How does a binder grip a surface where greasy and polar chemistry lie side by side? This site on the magnesium transporter MgtE from Actinomycetes poses that problem. Its helices display leucines, valines and a phenylalanine, interspersed with glutamines and charged side chains, while a loop adds histidines. Covering a hydrocarbon surface is generally favorable, but covering a polar group takes away its water, a cost that a new partner has to repay.

The target sequence, which may be one domain of the protein: MPLELHDENATLIGVVTVDEVEQLVGWLRSCQRPRVSLRRCNHLHTGALQALLLFRPKISAAPKDAFLTSQVLPLLTGSNGDTGRQGTEPP

The starting design, a 93-residue minibinder: MKRELKLRLDNVEKIIDLFERNPKEVGATEAEEIIEDLELILKEYKDYLSEKKIEEIKKIIEEMDEILKKNLKDMLRIARAYKKLIKRIKKIV

The predicted pose of the binder on its target:
């Protein structure tokens, strides 16, 4: 299952495709304090990445995949391009 | 509404920047996904845009598809072109 959804926690597993995006968005929209684990995720469809950027859930576990960890995760944990950067995560 | 639409487009631009920095990690499939995302965004927010703006944005999306088809194996070229085109879409909105 590429997508395991619970009340406040979701786990994205393996290859997340366009087929999972609608369900993920619906869950993100309904959850008050969503938490998402990427530990078992190897690929995110851009629609799923878009959803995560829009809703900004807490990332409860970082991906193991090197590309996702080094290049994608900072986008999900950084500011959305407005003022007031609070992060202390320089490369 | 319009603020949310602009945020969605900013996020697409961030994804395109990611592709430009990592051309070996992405390919034509990911570029096609960008086109799909923009088409869905346009459909979702059509009631907040004039018909003229919708048509202008559609033409830019068509340009993105043409670039993809002509450069299927050159992700860096695609990403650089998409950066210019997403900026044009953002100016229309």
């Amino acid at each position: 299952m590429p997508l395991e959804l619970h009340d406040e926690n979701a786990t994205l597993i393996g290859v997340v495709t366009v087929d999972e995006v609608e369900q993920l968005v619906g869950w993100l929209r309904s959850c008050q304090r969503p938490r998402v684990s990427l530990r078992r995720c190897n690929h995110l469809h851009t629609g799923a990445l878009q959803a995560l950027l829009l809703f900004r859930p807490k990332i409860s576990a970082a991906p193991k995949d090197a590309f996702l960890t080094s290049q994608v995760l900072p986008l999900l944990t950084g500011s959305n391009g407005d003022t007031g950067r609070q992060g202390t995560e320089p490369p | 509404m319009k603020r949310e639409l602009k945020l969605r487009l900013d996020n697409v631009e961030k994804i395109i920047d990611l592709f430009e920095r990592n051309p070996k990690e992405v390919g034509a499939t990911e570029a096609e996904e960008i086109i799909e995302d923009l088409e869905l965004i346009l459909k979702e927010y059509k009631d907040y845009l004039s018909e003229k703006k919708i048509e202008e944005i559609k033409k830019i999306i068509e340009e993105m598809d043409e670039i993809l088809k002509k450069n299927l194996k050159d992700m860096l070229r695609i990403a650089r072109a998409y950066k210019k085109l997403i900026k044009r879409i953002k100016k229309i909105v």

The binder meets the site with its first two helices and the loop between them. Each round makes one or more substitutions in the working design, meaning the best so far, and is judged against it. All structures and binding outcomes here are computed predictions, and none comes from an experiment.

Round 1: what does N11S do in the first helix, where the binder's asparagine rests against target Q50 and L53?

Result: predicted binding is much stronger, and N11S enters the working design. Serine keeps only the Q50 contact. In the second helix, binder E33 gains a hydrogen bond to target T46, while E36 and L40 reach target V18 and E22, respectively. The first helix loosens its hold on target T46, Q50 and L54. The smaller side chain may let the binder settle toward its second helix.

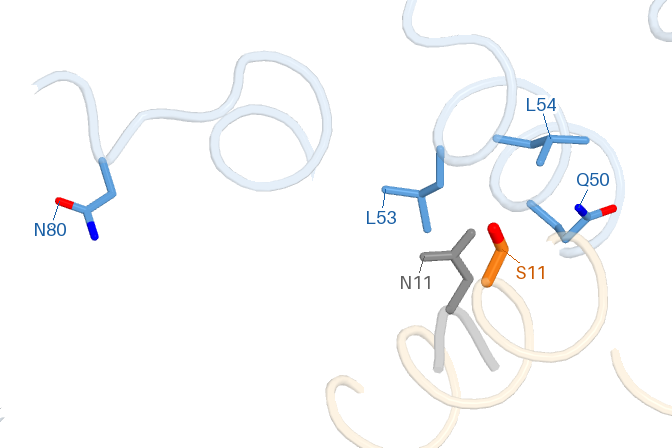
N11S near target Q50, L53 and L54, with the old side chain in gray, the new one in orange and target residues in blue. Dashes in these pictures mark polar contacts in a single prediction; the description keeps to bonds found in a majority of the models.

Round 2: what happens with L7K, S11N and V26A together? Binder L7 grazes target L54, S11 touches target Q50, and V26, in the loop, lies against target F67.

Result: the trio is predicted to stabilize the complex greatly, and all three are carried forward. K7 lies against target L54, the restored N11 meets target L53, and A26 has no lasting contact. Binder E4 also reaches target L54, and D37 gains a hydrogen bond to target Q50. Lysine may suit this spot because its carbon chain can cover a leucine while its charge stays in water, but no substitution can be credited alone. Evidently serine is not required at position 11.

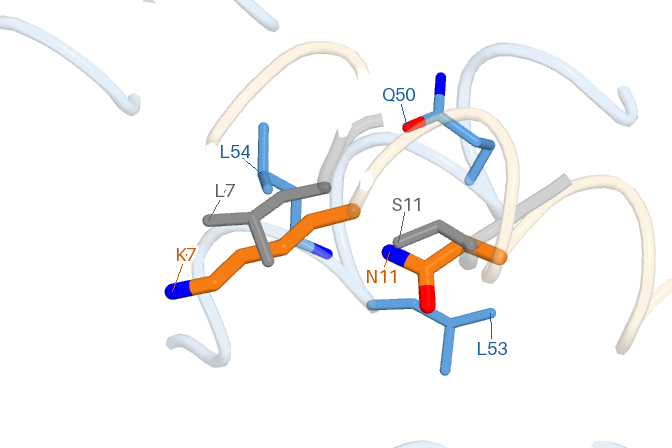
S11N and L7K with target Q50, L53 and L54.

Round 3: how does E4D fare? In the first helix, the binder's glutamate forms a salt bridge with target R29 and touches target L54.

Result: predicted binding is weaker, so E4 stays. Aspartate keeps the salt bridge but loses L54, and a new hydrogen bond from binder Y45 to target R29 does not compensate. Glutamate's extra carbon probably supplies useful packing.

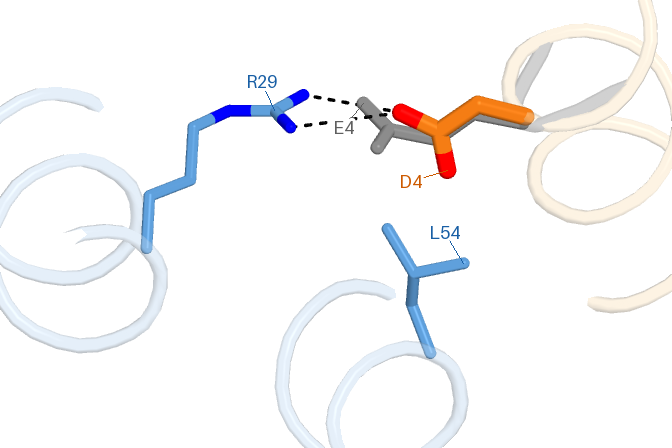
E4D beside target R29 and L54.

Round 4: what about D37H in the second helix? The binder's aspartate sits against target G47 and hydrogen-bonds to target Q50.

Result: this is predicted to destabilize the complex and is not kept. Histidine retains both contacts and adds target T46, and other contacts appear elsewhere, but binder E33 loses a hydrogen bond to T46. The ring may disturb that neighboring interaction, a reminder that more contact need not mean a better fit.

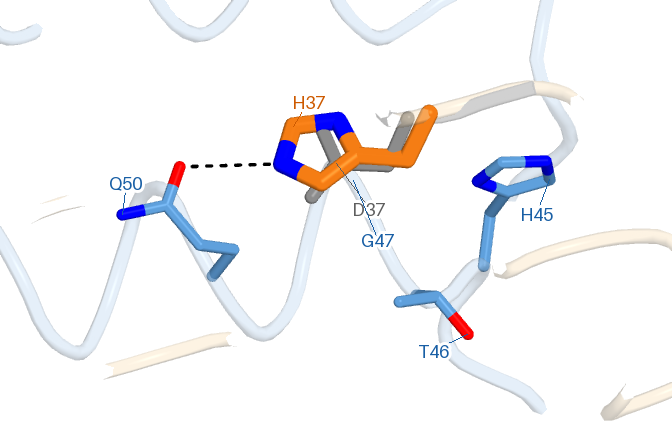
D37H with target H45, T46, G47 and Q50.

Round 5: what does reversing a charge with E33K do? Binder E33, in the second helix, hydrogen-bonds to target H43 and to both the side chain and backbone of target T46, and touches target H45.

Result: predicted binding is far weaker, and E33 remains. The variant cannot be placed reliably on the target. A likely reason is that lysine cannot accept hydrogen bonds as a carboxylate does.

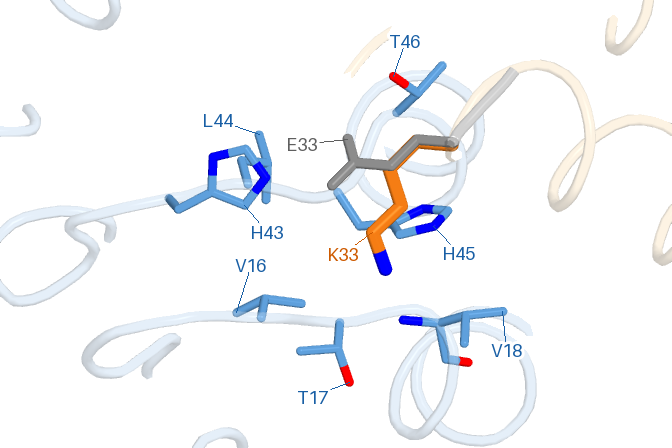
E33K overlaid on the earlier pose, near target H43, H45 and T46.

Round 6: how do I15V, E25F and E36H work together? Binder I15, in the first helix, nestles among target T46, L49, Q50 and L53. Binder E25 touches target F67 from the loop, and E36 touches target V18 and hydrogen-bonds to target H45.

Result: the set is predicted to destabilize the complex severely and is dropped. No dependable binding arrangement emerges. Valine may underfill the isoleucine's space, though either of the other substitutions could be responsible.

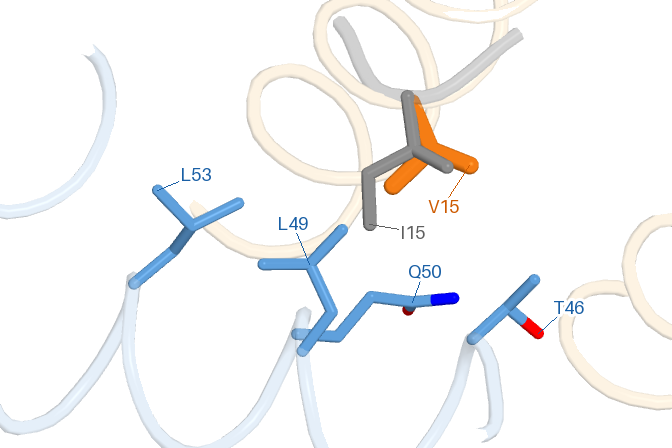
I15V among target T46, L49, Q50 and L53.

Round 7: what follows from L40N, at a second-helix leucine that covers target V18, V21 and E22?

Result: predicted binding is much weaker, so leucine stays. The binder's position becomes uncertain. Asparagine is close to leucine in size, but its amide would probably shed water beside the valines without finding hydrogen-bond partners in their side chains.

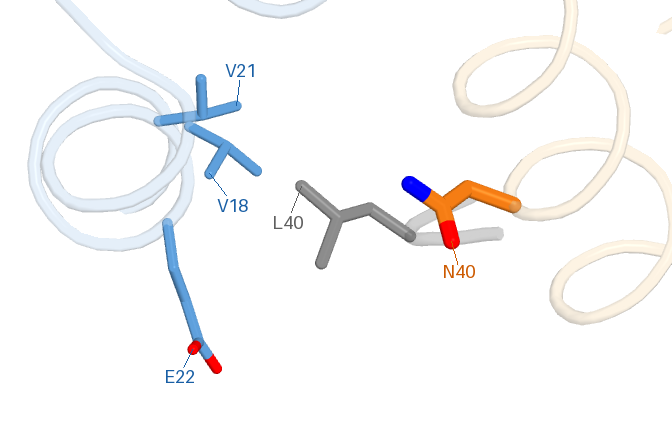
L40N beside target V18, V21 and E22.

Round 8: how does E33N fare, putting a shorter, neutral side chain where the binder's glutamate bonds to target H43 and T46?

Result: a large destabilization is predicted, and the working design is unchanged. The modelled placement is unreliable, but lost reach, lost charge or both could explain the outcome.

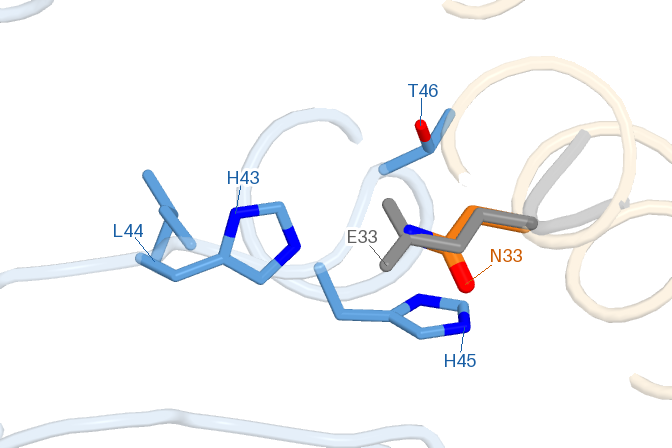
E33N overlaid on the earlier pose, with target H43 through T46.

Round 9: what do I15H, L40N and K43Y do together? Binder I15 contacts the patch around target L49 and L53, L40 covers target V18 and V21, and K43, in the second helix, forms a salt bridge with target E22.

Result: predicted binding is far weaker, and none is kept. There is no trustworthy complex to inspect. L40N was already damaging alone, so this says little about the other two.

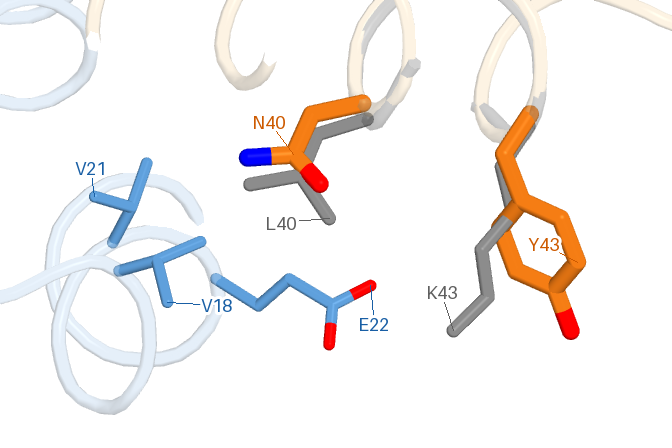
L40N and K43Y overlaid on the earlier pose, near target V18, V21 and E22.

Round 10: what does K43Y do alone, replacing the lysine that pairs with target E22?

Result: it is predicted to destabilize the complex greatly, so K43 stays. Tyrosine finds no stable partner. Binder L18 gains target V72, but E4 loses target R29, and both E4 and K7 leave target L54. The lysine's salt bridge may help hold the whole binder in register.

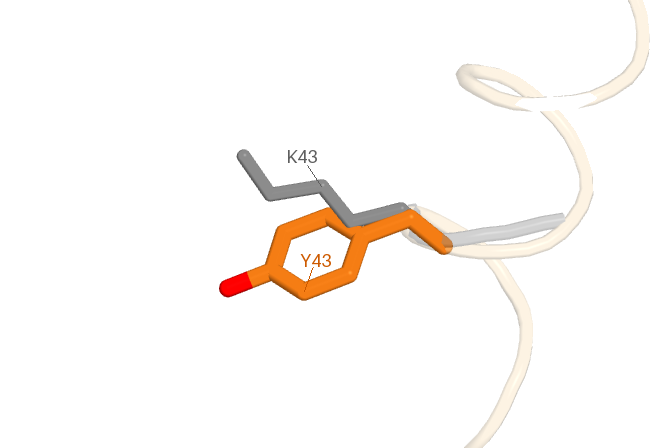
K43Y, with the old binder overlaid on the new pose.

Round 11: what about E33Q, which keeps the length of the glutamate facing target H43 and T46 but swaps its acid for an amide?

Result: predicted binding is much weaker, and glutamate is retained. The variant has no well-defined position on the target. Because glutamine is so similar in shape, the charged carboxylate itself appears to matter.

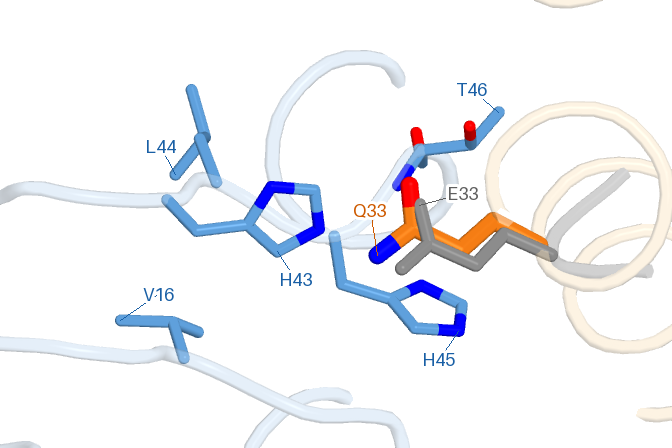
E33Q overlaid on the earlier pose, with target V16 and H43 through T46.

Round 12: how does D37Y fare, where the binder's aspartate meets target G47 and Q50?

Result: the complex is predicted to be far less stable, and D37 stays. Tyrosine touches Q50 without the hydrogen bond and leaves G47. The binder shifts, gaining a bond from E33 to target H45 but losing the E4 and K7 contacts around target R29 and L54. The ring is probably too bulky for this close approach to glycine.

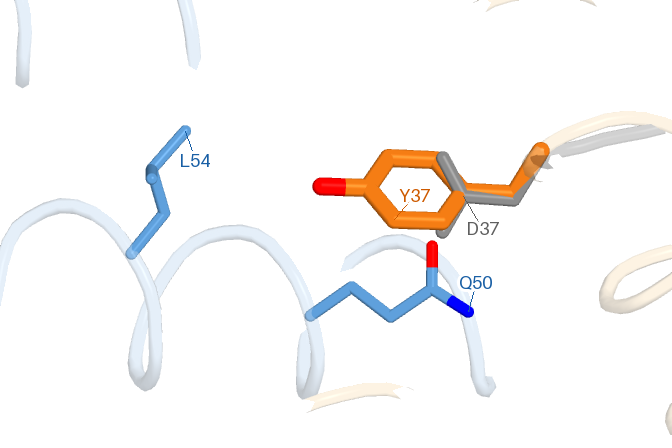
D37Y near target Q50 and L54, with the old binder overlaid on the new pose.

Round 13: what comes of L18Y, D37H and I41H? Binder L18, in the first helix, lies against target F67, Q71 and L75. In the second, D37 meets target G47 and Q50, and I41 only brushes Q50.

Result: predicted binding is far weaker, and the set is discarded. No reliable placement is found. D37H alone cost less, which suggests that L18Y, I41H or both add to the damage.

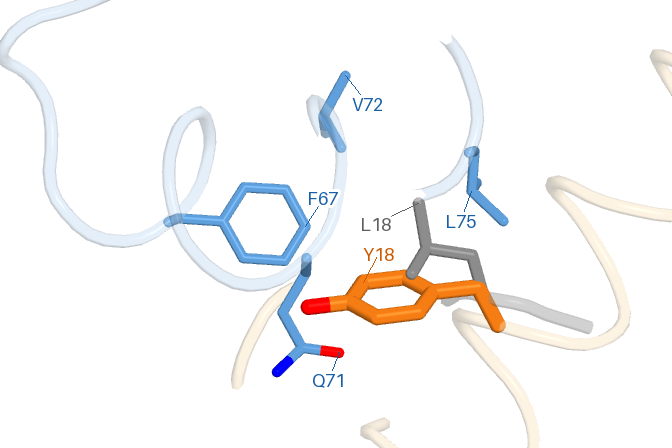
L18Y overlaid on the earlier pose, among target F67, Q71, V72 and L75.

Round 14: what does D37E do, lengthening the acid beside target G47 and Q50 by one carbon?

Result: this is predicted to destabilize the complex sharply, so aspartate remains. How the variant would sit is unclear. With the charge preserved, the likely problem is a carboxylate pushed too far into a tight space.

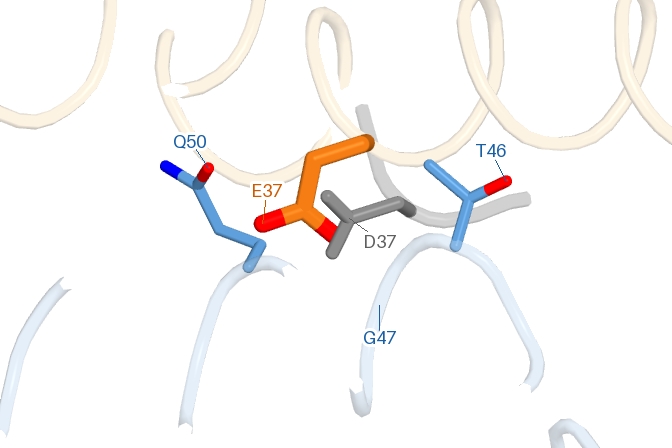
D37E with target T46, G47 and Q50.

Round 15: how does R8E fare in the first helix? The binder's arginine hydrogen-bonds to target Q50 and lies along Q50 and L54, close to the like charge of target R29.

Result: predicted binding is much weaker, and R8 stays. The variant yields no convincing docked structure. Arginine's reach and hydrogen-bond donation seem to outweigh any repulsion from R29.

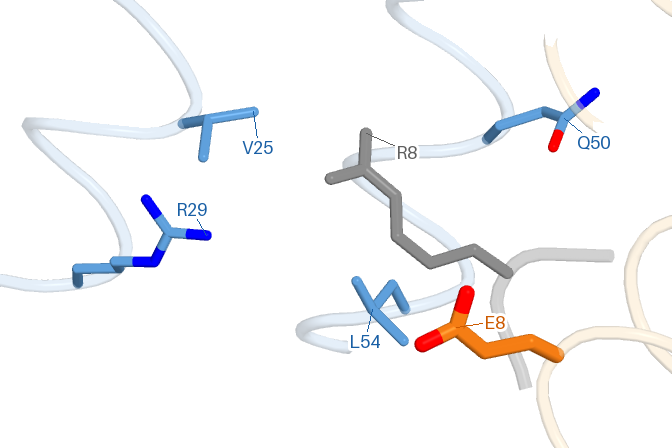
R8E near target V25, R29, Q50 and L54.

Round 16: what happens with I15S, E25M and E33Y? The original binder residues contact the target's L49 and L53 patch, its F67, and its H43, H45 and T46, respectively.

Result: a severe destabilization is predicted, and none is carried forward. The binding geometry is unresolved. Losing E33 could suffice, given the earlier single substitutions, but the effects cannot be separated.

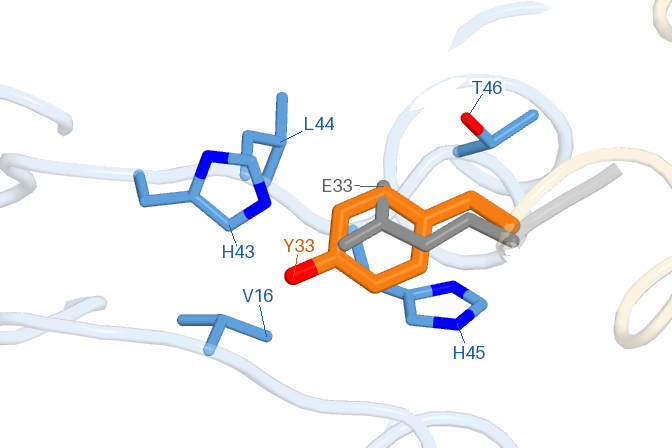
E33Y overlaid on the earlier pose, near target H43, H45 and T46.

Round 17: how do V12Y, D37S and L40I combine? Binder V12, in the first helix, skims target Q50, D37 meets target G47 and Q50, and L40 spans target V18, V21 and E22.

Result: predicted binding is weaker, and the working design stands. Y12 reaches target T46 and Q50, and S37 hydrogen-bonds to the backbone of target G47. Binder N11 gains a hydrogen bond to Q50 as R8 loses its own, and I40 keeps only target E22. Uncovering the valines may offset the gains, though no substitution is tested alone.

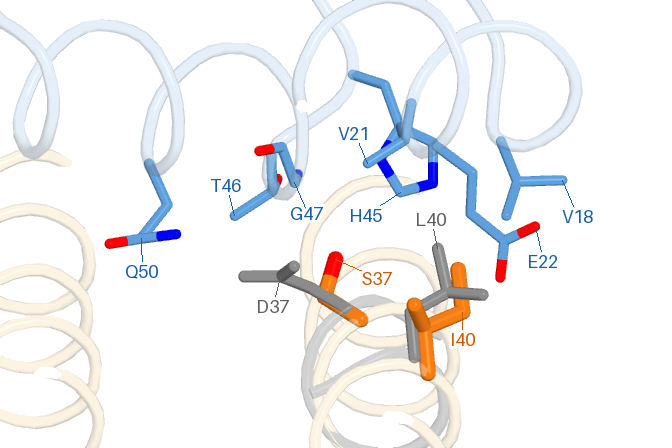
D37S and L40I with target V18, V21, E22, G47 and Q50.

Round 18: what does R8Y do, placing an aromatic ring where the binder's arginine meets target Q50 and L54?

Result: predicted binding is far weaker, so arginine is retained. Tyrosine touches Q50, with a hydrogen bond through the backbone, but loses L54, and binder E4 parts from target R29 and L54. As with R8E, a long, flexible donor seems hard to replace.

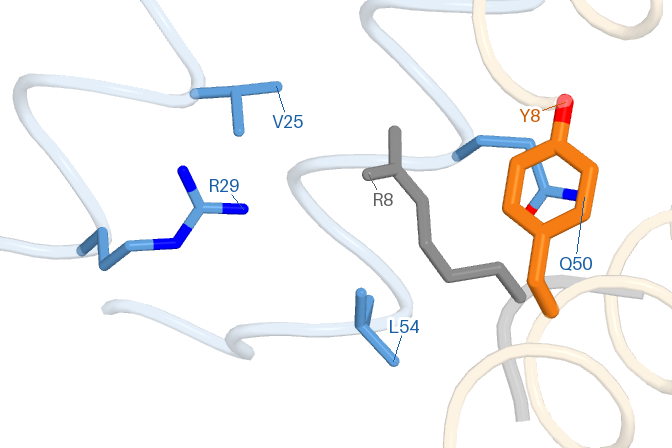
R8Y beside target V25, R29, Q50 and L54.

Round 19: what follows from K7Y, E33S and D37L? Binder K7 leans on target L54, E33 bonds to target H43 and T46, and D37 meets target G47 and Q50.

Result: the combination is predicted to destabilize the complex greatly and is not adopted. Its contacts cannot be assigned with confidence. Removing both carboxylates is a plausible cause, while the part played by K7Y is unknown.

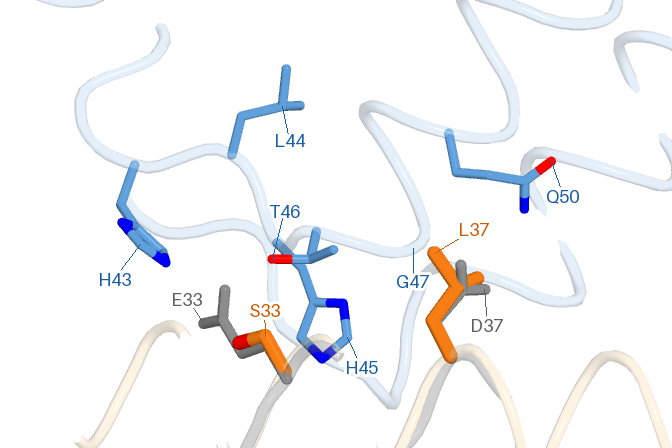
E33S and D37L overlaid on the earlier pose, with target H43, T46, G47 and Q50.

The best design overall comes from round 2. It differs from the start only by L7K and V26A, since position 11 returns to asparagine. Its predicted binding is much stronger than the starting design's, and its interface is modelled with confidence.

The final sequence: MKRELKKRLDNVEKIIDLFERNPKEAGATEAEEIIEDLELILKEYKDYLSEKKIEEIKKIIEEMDEILKKNLKDMLRIARAYKKLIKRIKKIV

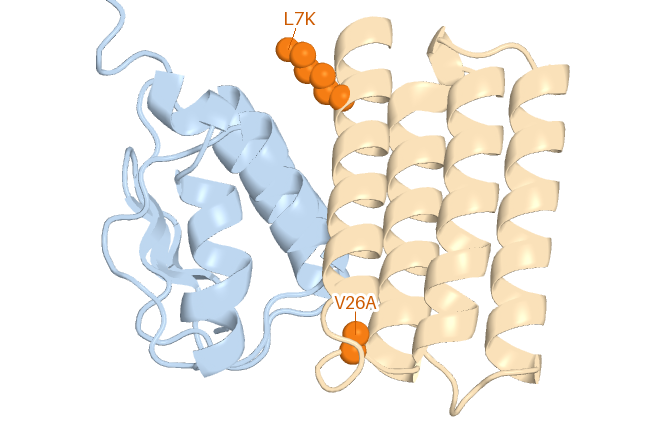
The final complex, with the target in pale blue, the binder in pale orange and the side chains that differ from the start as orange spheres.

So what does this target want? On the binder's second helix, the predictions favor precisely sized acids: glutamate at 33 for target H43 and T46, and aspartate at 37 for target G47 and Q50. Farther along, they favor leucine at 40 over target V18 and V21, and lysine at 43 opposite target E22.

On the first helix, they favor glutamate at 4, long enough to reach both target R29 and L54, and arginine at 8 for target Q50 and L54. Lysine at 7 and the loop's alanine at 26 are supported only as a pair. Binder I15 and L18 cover the hydrophobic patches around target L53 and F67, so aliphatic side chains look sensible there, although both were changed only alongside other positions.

The predictions disfavor neutralizing or reversing the charge at binder position 33, adding bulk at 37, putting a polar amide at 40, and trading the long basic side chains at 8 and 43 for tyrosine. Even swapping aspartate and glutamate weakens predicted binding at 4 and 37, so length deserves as much care as charge.